Sidechain choices in a minibinder for a DUF4440 protein

A methionine, with its long, flexible, nonpolar side chain, sits on a helix of the target, a DUF4440 domain-containing protein from Sphingobacteriales. The strands and loops around it carry a mix of polar, charged and hydrophobic residues. All structures and outcomes here are computed rather than measured, so every statement about binding is a prediction drawn from a modelled interface.

Target sequence: MKKLLILLFVAFSFTEARSAQFTSGDEDQLSSLIDSFSVAIVKKDKAWMLSHLSDACKMYEPTGNTLNRAGIIMTFTEGVYNISKSDAVNRTFKIDGADADASADFNVEGIGKVNGGEMDITGSYRFNLKFKKSDIGWQISEIVINQS

Starting binder, a helical protein of 93 residues: SEFDEADKEEYEELIEMLEDFLKQIKNSDDAFLKAMYQRLAALKKLLDEVVENDDDDDEDEEDEKFLEELVEFIRDILEKAERRERRIRRRRR

Computed backbone of the complex, before any changes:
């Protein structure tokens, strides 16, 4: 009886916390996706990217290059950019139903391949992200990267 | 299984096209082509590894989809770089 009452009390507290998280849920989910994307870049987590980049996802680099989903994944996981540290800060969100925009500064440490050599790409990059919510959850549908 | 000697032949043709084009632009002084050289060289290396290390046909449908997207990306980048190179040659005539 005493242990059952404790379990019910914990369940109520957990439910209230879930309800509060659910009330602000989309922004928290998008913020968690940005965190996970930052981690996936460092860990070269192809499976995460396959799951969280939409099929039609595009990335726009400051040089004017456009990358499809495979190009994005190869860039981050197969050594074109070899990022050892990434921290996403200064986040903003605009959520409109099943569509969302976000911005964040990604502070990265890393090396990029340059004409058979390596170049230090350590720096801060402004990512502007679009998201679409599908039956399986939020996915990234566009990435625009600016160096500033 | 039913994939795919035709796909391998396509990948090998693309590798050959990339190799030839990379040789053509290796010493370009154009900033766009210099940037594209790096990406195309990295992509060629990865496609080489896929073709040479085609161990089993038990890769799932997601891996096959990824390879199709990779080939699409390579073709797009190559087309843009070739168009840029032709434009440069025309100006120097």
């Amino acid at each position: 009886m005493k242990k059952l009452l404790i379990l019910l009390f914990v369940a109520f507290s957990f439910t209230e916390a879930r309800s509060a998280q659910f009330t602000s849920g989309d922004e928290d989910q998008l913020s968690s996706l940005i965190d996970s994307f930052s981690v996936a870049i460092v860990k070269k987590d192809k499976a995460w990217m396959l799951s969280h980049l939409s099929d039609a996802c595009k990335m726009y680099e400051p040089t004017g290059n456009t990358l499809n989903r495979a190009g994005i994944i190869m860039t981050f996981t197969e050594g074109v950019y070899n990022i050892s540290k990434s921290d996403a800060v200064n986040r903003t969100f605009k959520i409109d139903g099943a569509d969302a925009d976000a911005s964040a500064d990604f502070n990265v440490e890393g090396i990029g391949k340059v004409n058979g050599g390596e170049m230090d790409i350590t720096g801060s990059y402004r990512f502007n992200l679009k998201f679409k919510k599908s039956d399986i959850g939020w996915q990234i549908s566009e990435i625009v990267i600016n160096q500033s | 299984s039913e994939f795919d000697e035709a796909d391998k032949e396509e990948y090998e043709e693309l590798i050959e096209m990339l190799e030839d084009f990379l040789k053509q632009i290796k010493n370009s002084d154009d900033a766009f082509l210099k940037a594209m050289y790096q990406r195309l060289a990295a992509l060629k290396k990865l496609l080489d590894e896929v073709v040479e290390n085609d161990d089993d046909d038990d890769e799932d449908e997601e891996d096959e989809k990824f390879l199709e997207e990779l080939v699409e990306f390579i073709r797009d980048i190559l087309e843009k770089a070739e168009r840029r190179e032709r434009r440069i040659r025309r100006r120097r005539r």

Each round mutates the working design, meaning the best binder so far, and is compared with it. The starting binder has no reliably modelled position on the target.

Round 1. What follows from L70H, in the binder's third helix? Result: the mutation is predicted to impair binding. Neither version docks convincingly, so contacts cannot explain the difference. Histidine is more polar than leucine and less inclined to form a helix, which may matter. Leu70 stays.

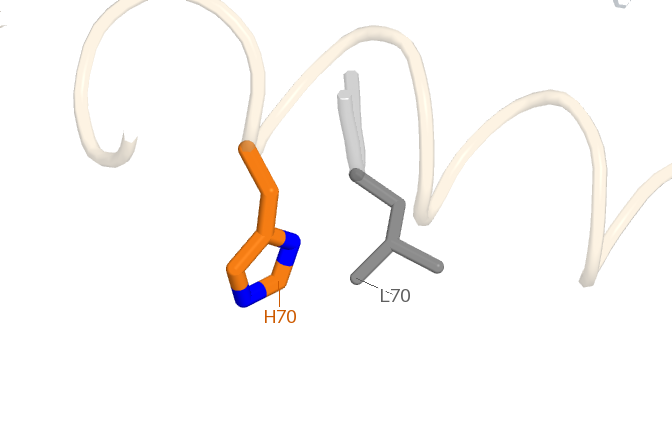
L70H, with the old binder laid onto the new pose, the old side chain gray and the new one orange; target residues, blue in close-ups, are too distant to be drawn here. In every panel, a dashed line is a polar contact in that particular model; the text counts only contacts that most of the models share.

Round 2. How does the binder fare with R39P in its second helix and E69F in its third? Result: the pair is expected to reduce affinity. Again there is no dependable interface to inspect. Proline tends to disrupt helices, and phenylalanine replaces a charge with a bulky ring, but neither can be singled out. Both are dropped.

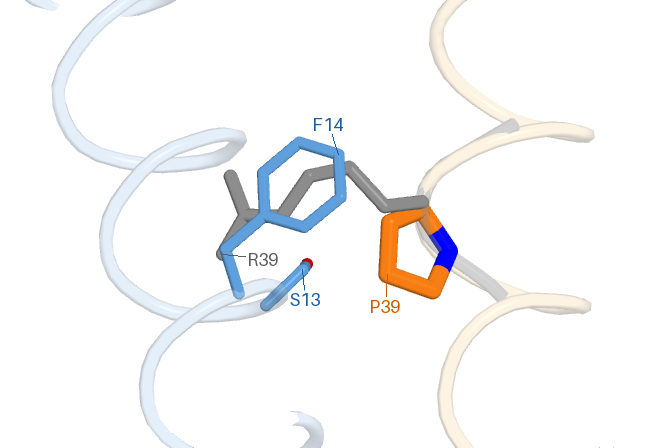
R39P near target Ser13 and Phe14, with the old binder laid onto the new pose.

Round 3. What is the effect of Q38I in the second helix together with F73N in the third? Result: this combination is predicted to impair binding. One position trades an amide for a branched hydrocarbon, and the other an aromatic ring for a short amide. The binder's placement is uncertain before and after, leaving the cause open, and the starting sequence is retained.

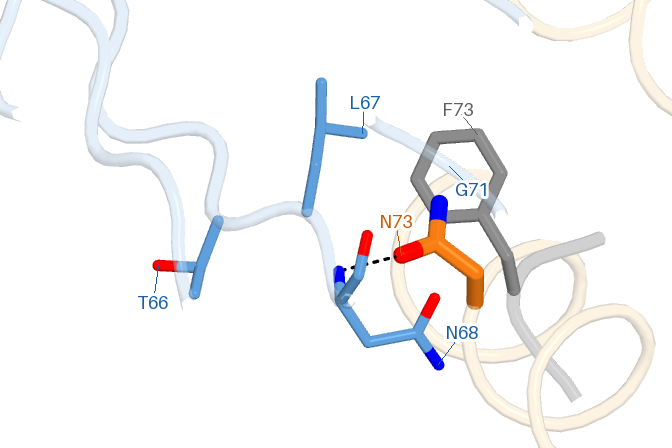
F73N beside target Thr66, Leu67, Asn68 and Gly71.

Round 4. What happens when K65N and F73W both enter the third helix? Result: they are expected to reduce affinity. The binder loses a positive charge and gains a larger ring, still without a well-defined docking position, so no contact accounts for the outcome. Neither mutation is kept.

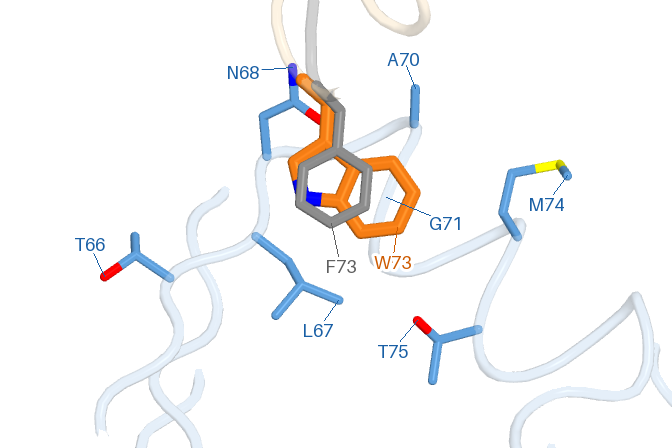
F73W among target residues including Leu67, Asn68, Gly71 and Met74.

Round 5. What does A42V do in the second helix? Result: it is predicted to improve binding. The binder now takes a credible position, in which its Val42 lightly brushes target Met74 and Glu78. Valine adds two methyl groups, which plausibly reach toward the methionine and the nonpolar stem of the glutamate, though such light contact may not be the whole explanation. A42V joins the working design.

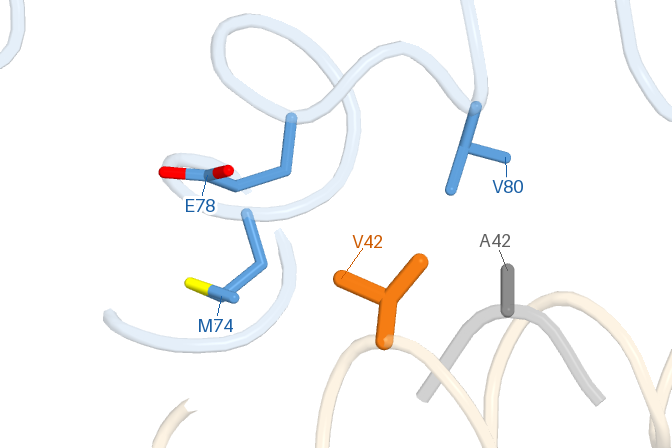
A42V with target Met74, Glu78 and Val80.

Round 6. How does F66M, in the third helix, compare? Result: it is expected to reduce affinity sharply. Binder Phe66 rests against Ala70 and Ile73 on a target helix, whereas the methionine variant cannot be placed reliably. A broad, rigid ring probably covers this hydrophobic patch better than a thin, flexible chain. Phe66 remains.

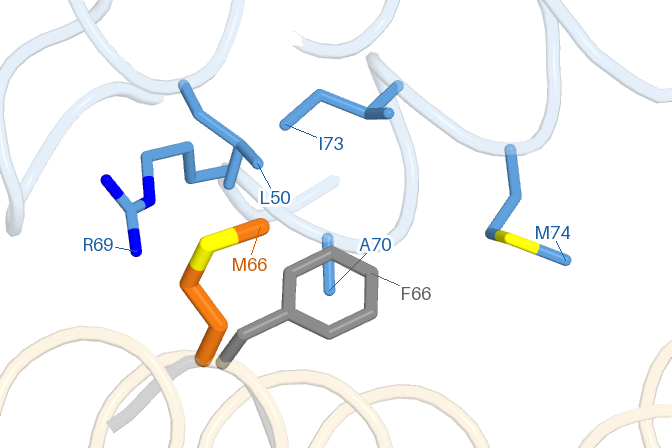
F66M laid onto the earlier design's pose, near target Leu50, Arg69, Ala70, Ile73 and Met74.

Round 7. What comes of F73I in the third helix? Result: the mutation is predicted to impair binding severely. Binder Phe73 lies against target Leu67, Asn68 and Gly71, and with isoleucine the docking becomes uncertain. Isoleucine branches right beside the backbone and may fit poorly over the glycine, so hydrophobicity alone seems insufficient here. The mutation is discarded.

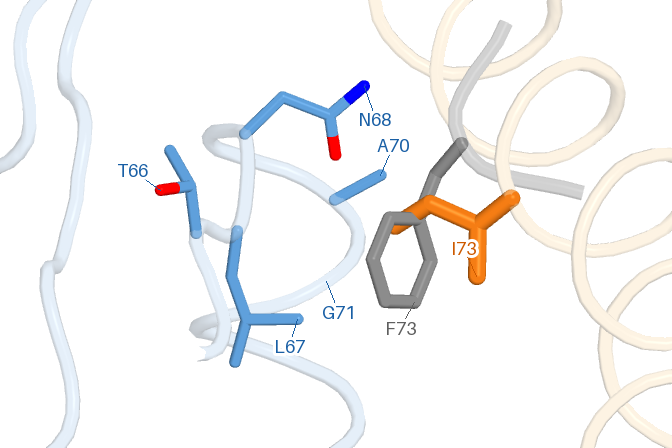
F73I with target Thr66, Leu67, Asn68, Ala70 and Gly71.

Round 8. What if the second helix carries V42N? Result: this is expected to reduce affinity greatly. Valine's light contact with target Met74 and Glu78 gives way to a complex with no trustworthy arrangement. Asparagine is similar in size but polar, which, alongside the earlier alanine, suggests that the position needs some bulk and needs it to be nonpolar. Val42 is retained.

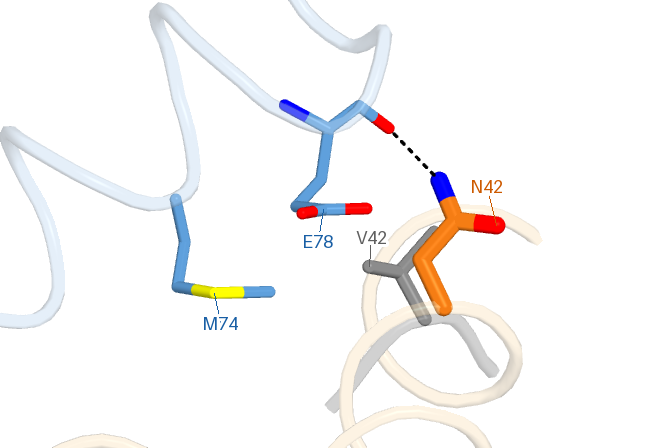
V42N next to target Met74 and Glu78.

Round 9. How does the binder respond to Q38K in its second helix? Result: lysine is predicted to impair binding by a wide margin. Binder Gln38 leans on target Lys113, while the variant has no dependable placement. Repulsion between two neighbouring positive charges is a likely cause. Gln38 stays.

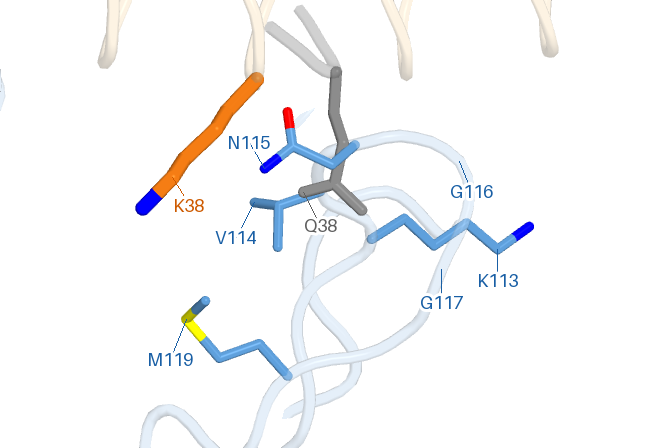
Q38K near target Lys113, Val114, Asn115, Gly116, Gly117 and Met119.

Round 10. What follows from D76E in the third helix? Result: predicted binding is essentially unchanged. Binder Asp76 only grazes target Thr66, and the longer glutamate makes no lasting contact. The position appears to lie at the rim of the interface, where a swap that preserves charge matters little. The working design keeps Asp76.

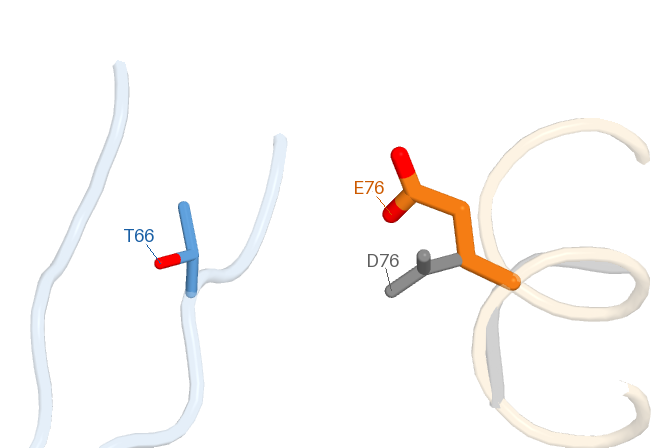
D76E and target Thr66, with the old binder laid onto the new pose.

Round 11. What is the effect of F73Q in the third helix? Result: it is expected to enhance affinity greatly. Like phenylalanine, binder Gln73 fits against target Leu67, Asn68 and Gly71, but it also forms hydrogen bonds to the backbone of target Thr66 and Asn68. Elsewhere, binder Val42 settles more firmly against target Met74.

The likely advantage is that glutamine's slim stem preserves the packing while its amide satisfies backbone groups that phenylalanine and isoleucine cannot. Asparagine has an amide too, but it is shorter, and round 3 tested it only with another mutation and without Val42. F73Q is carried forward.

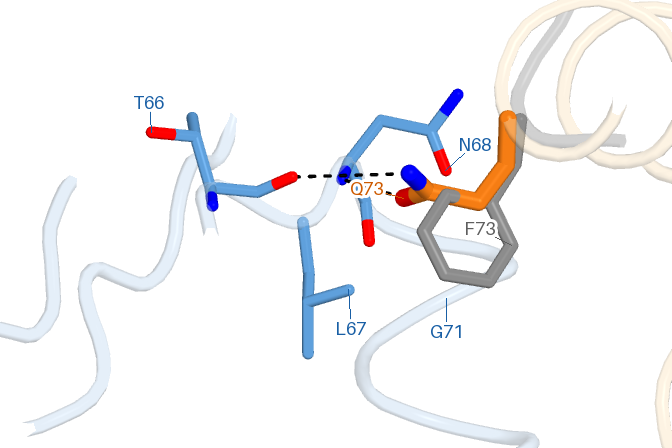
F73Q with target Thr66, Leu67, Asn68 and Gly71.

Round 12. What do R39Y and L43A do, one turn apart on the second helix? Result: together they are predicted to improve binding. Binder Arg39 forms a salt bridge with target Glu61 and touches Val80. Tyr39 instead hydrogen-bonds to that glutamate and lies against target Leu67, Met74, Thr75 and Val80. Binder Ala43 still contacts target Met74, as leucine does. Tyrosine seems suited to a largely nonpolar patch with an acid at its edge, and alanine may give it room, although their contributions cannot be separated.

Other contacts shift as well. Binder Lys26 and Lys34 gain backbone-mediated hydrogen bonds with target Asn115, binder Met36 meets target Asn65, and binder Glu69 no longer sits close to the like charge of target Asp55. Binder Gln38 loses its contact with target Gly116 and its hydrogen bond to the Gly117 backbone. Both mutations enter the working design.

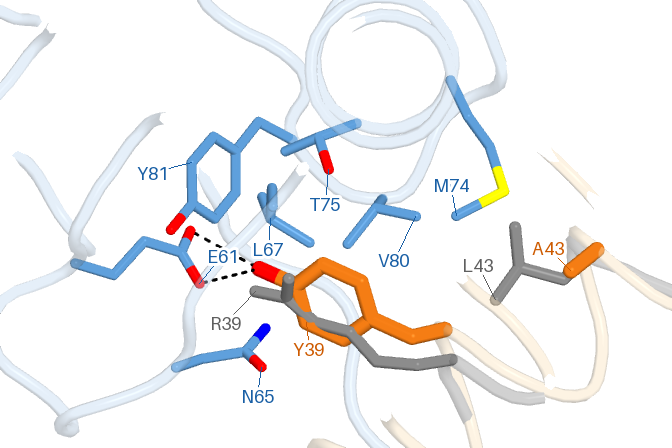
R39Y and L43A among target residues including Glu61, Leu67, Met74, Thr75 and Val80.

Round 13. How do Q38G in the second helix and I77L in the third compare with the working design? Result: affinity is expected to stay about level. Binder Gln38 lies against target Lys113 and Val114, whereas glycine only skims target Val80 and Lys113. Either residue at binder position 77 just reaches target Asn65 and Leu67. Binder Met36 loses target Asn65, but binder Tyr39 gains a hydrogen bond to target Tyr81 and binder Val42 meets target Lys113. Gains may offset losses, and neither mutation is adopted.

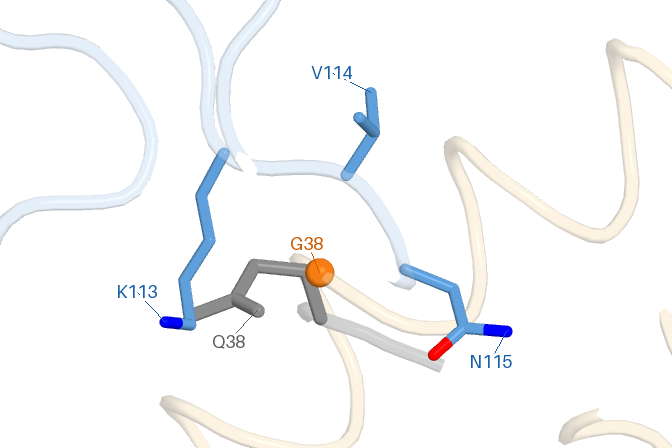
Q38G beside target Lys113, Val114 and Asn115.

Round 14. What happens with Y37A in the second helix and Q73F in the third? Result: the pair is predicted to leave binding much as it is. Alanine gives up the contact between binder Tyr37 and target Asn115. Phenylalanine forfeits glutamine's hydrogen bonds but still covers target Leu67, Asn68 and Gly71, and adds Met74. Binder Lys26 and Lys34 lose their hydrogen bonds to target Asn115, and binder Met36 leaves target Asn65. Meanwhile, binder Lys34 and Gln38 meet target Gly116, with Gln38 bonding to its backbone.

Given round 11, the contacts do not fully explain this tie. The new interactions may compensate, or glutamine's advantage may depend on its surroundings. The working design keeps Tyr37 and Gln73.

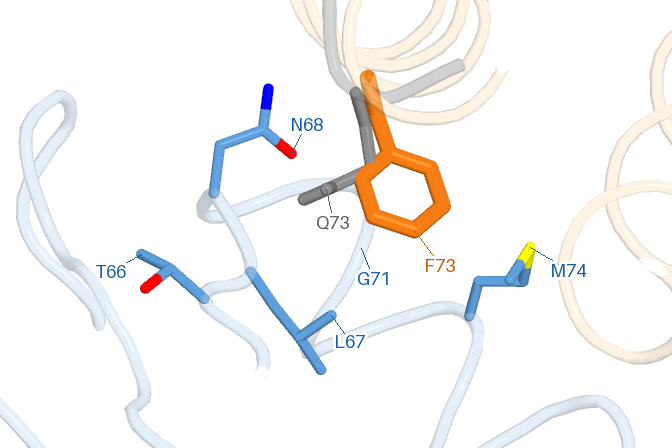
Q73F with target Thr66, Leu67, Asn68, Gly71 and Met74.

Round 15. What comes of F32N in the second helix combined with F66Y in the third? Result: they are expected to reduce affinity substantially. Binder Phe32 brushes target Thr63, while asparagine finds no stable partner. Binder Tyr66 keeps phenylalanine's contacts with target Lys46, Ala70 and Ile73 and adds Leu50. The hydrogen bonds to target Asn115 and binder Met36's contact with target Asn65 disappear, as binder Lys34 and Gln38 meet target Gly116.

Similar shifts accompany the tie in round 14, so they hardly explain this loss. Burying a hydroxyl may be costly, or Phe32 may support the binder's own fold. Both mutations are dropped.

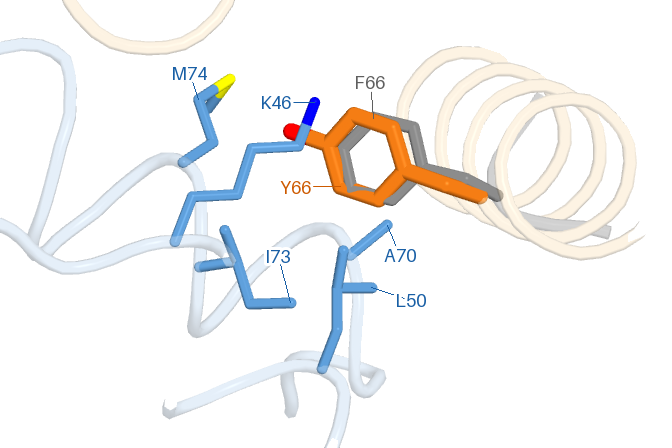
F66Y among target Lys46, Leu50, Ala70, Ile73 and Met74.

Round 16. How does the binder fare with E69Y and Q73G in its third helix? Result: the combination is predicted to impair binding severely. Binder Glu69 lies against target Arg69 and Ala70, forming a salt bridge with the arginine and backbone-mediated hydrogen bonds with target Asn68 and Ala70. Binder Gln73 bonds to the target backbone nearby. With both replaced, the binder has no reliable placement. Tyrosine lacks the charge, and glycine removes the amide and may loosen the helix, so either could be responsible. Neither is kept.

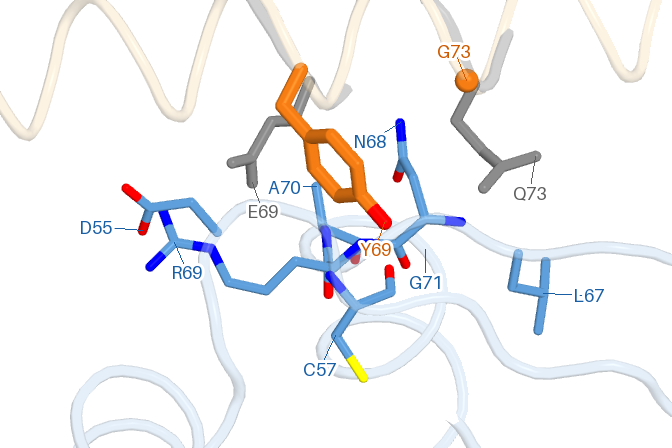
E69Y and Q73G laid onto the earlier design's pose, near target residues including Leu67, Asn68, Arg69, Ala70 and Gly71.

The best design overall is the one from round 12, carrying R39Y, A42V, L43A and F73Q. It is predicted to bind far better than the starting binder, and its interface is modelled with confidence.

Final sequence: SEFDEADKEEYEELIEMLEDFLKQIKNSDDAFLKAMYQYLAVAKKLLDEVVENDDDDDEDEEDEKFLEELVEQIRDILEKAERRERRIRRRRR

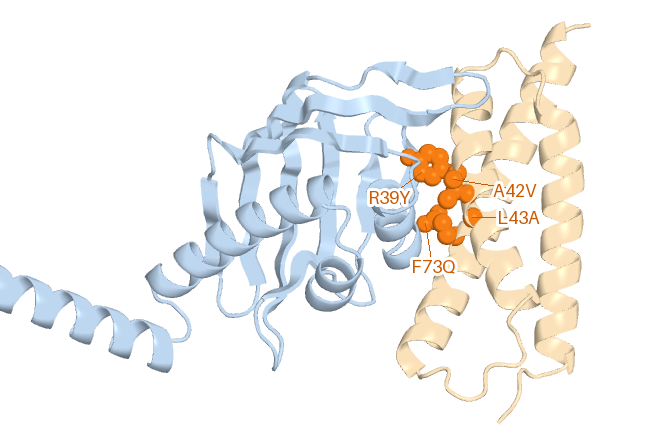
The whole final complex, with the target pale blue, the binder pale orange and the side chains changed by R39Y, A42V, L43A and F73Q as orange spheres.

The predictions favor a binder that lays two helices over the region around target Met74. On the second helix, they favor nonpolar valine at position 42 and, as a pair, tyrosine at 39 with alanine at 43. All three touch the methionine, and the tyrosine also bonds to target Glu61. On the third helix, they favor glutamine at 73 to reach the backbone of target Thr66 and Asn68, although phenylalanine ties with it when accompanied by Y37A. They also favor keeping binder Phe66 over target Ala70 and Ile73. In the final model, binder Glu62 and Glu69 pair with target Arg69, and binder Lys65 with target Asp55.

Among single mutations, the predictions argue against polar asparagine at binder position 42, flexible methionine at 66, branched isoleucine at 73, and lysine at 38 beside target Lys113. Histidine at binder position 70 is disfavored too, without a clear structural reason. F32N with F66Y, and E69Y with Q73G, are strongly disfavored as pairs, with the share of each mutation unresolved.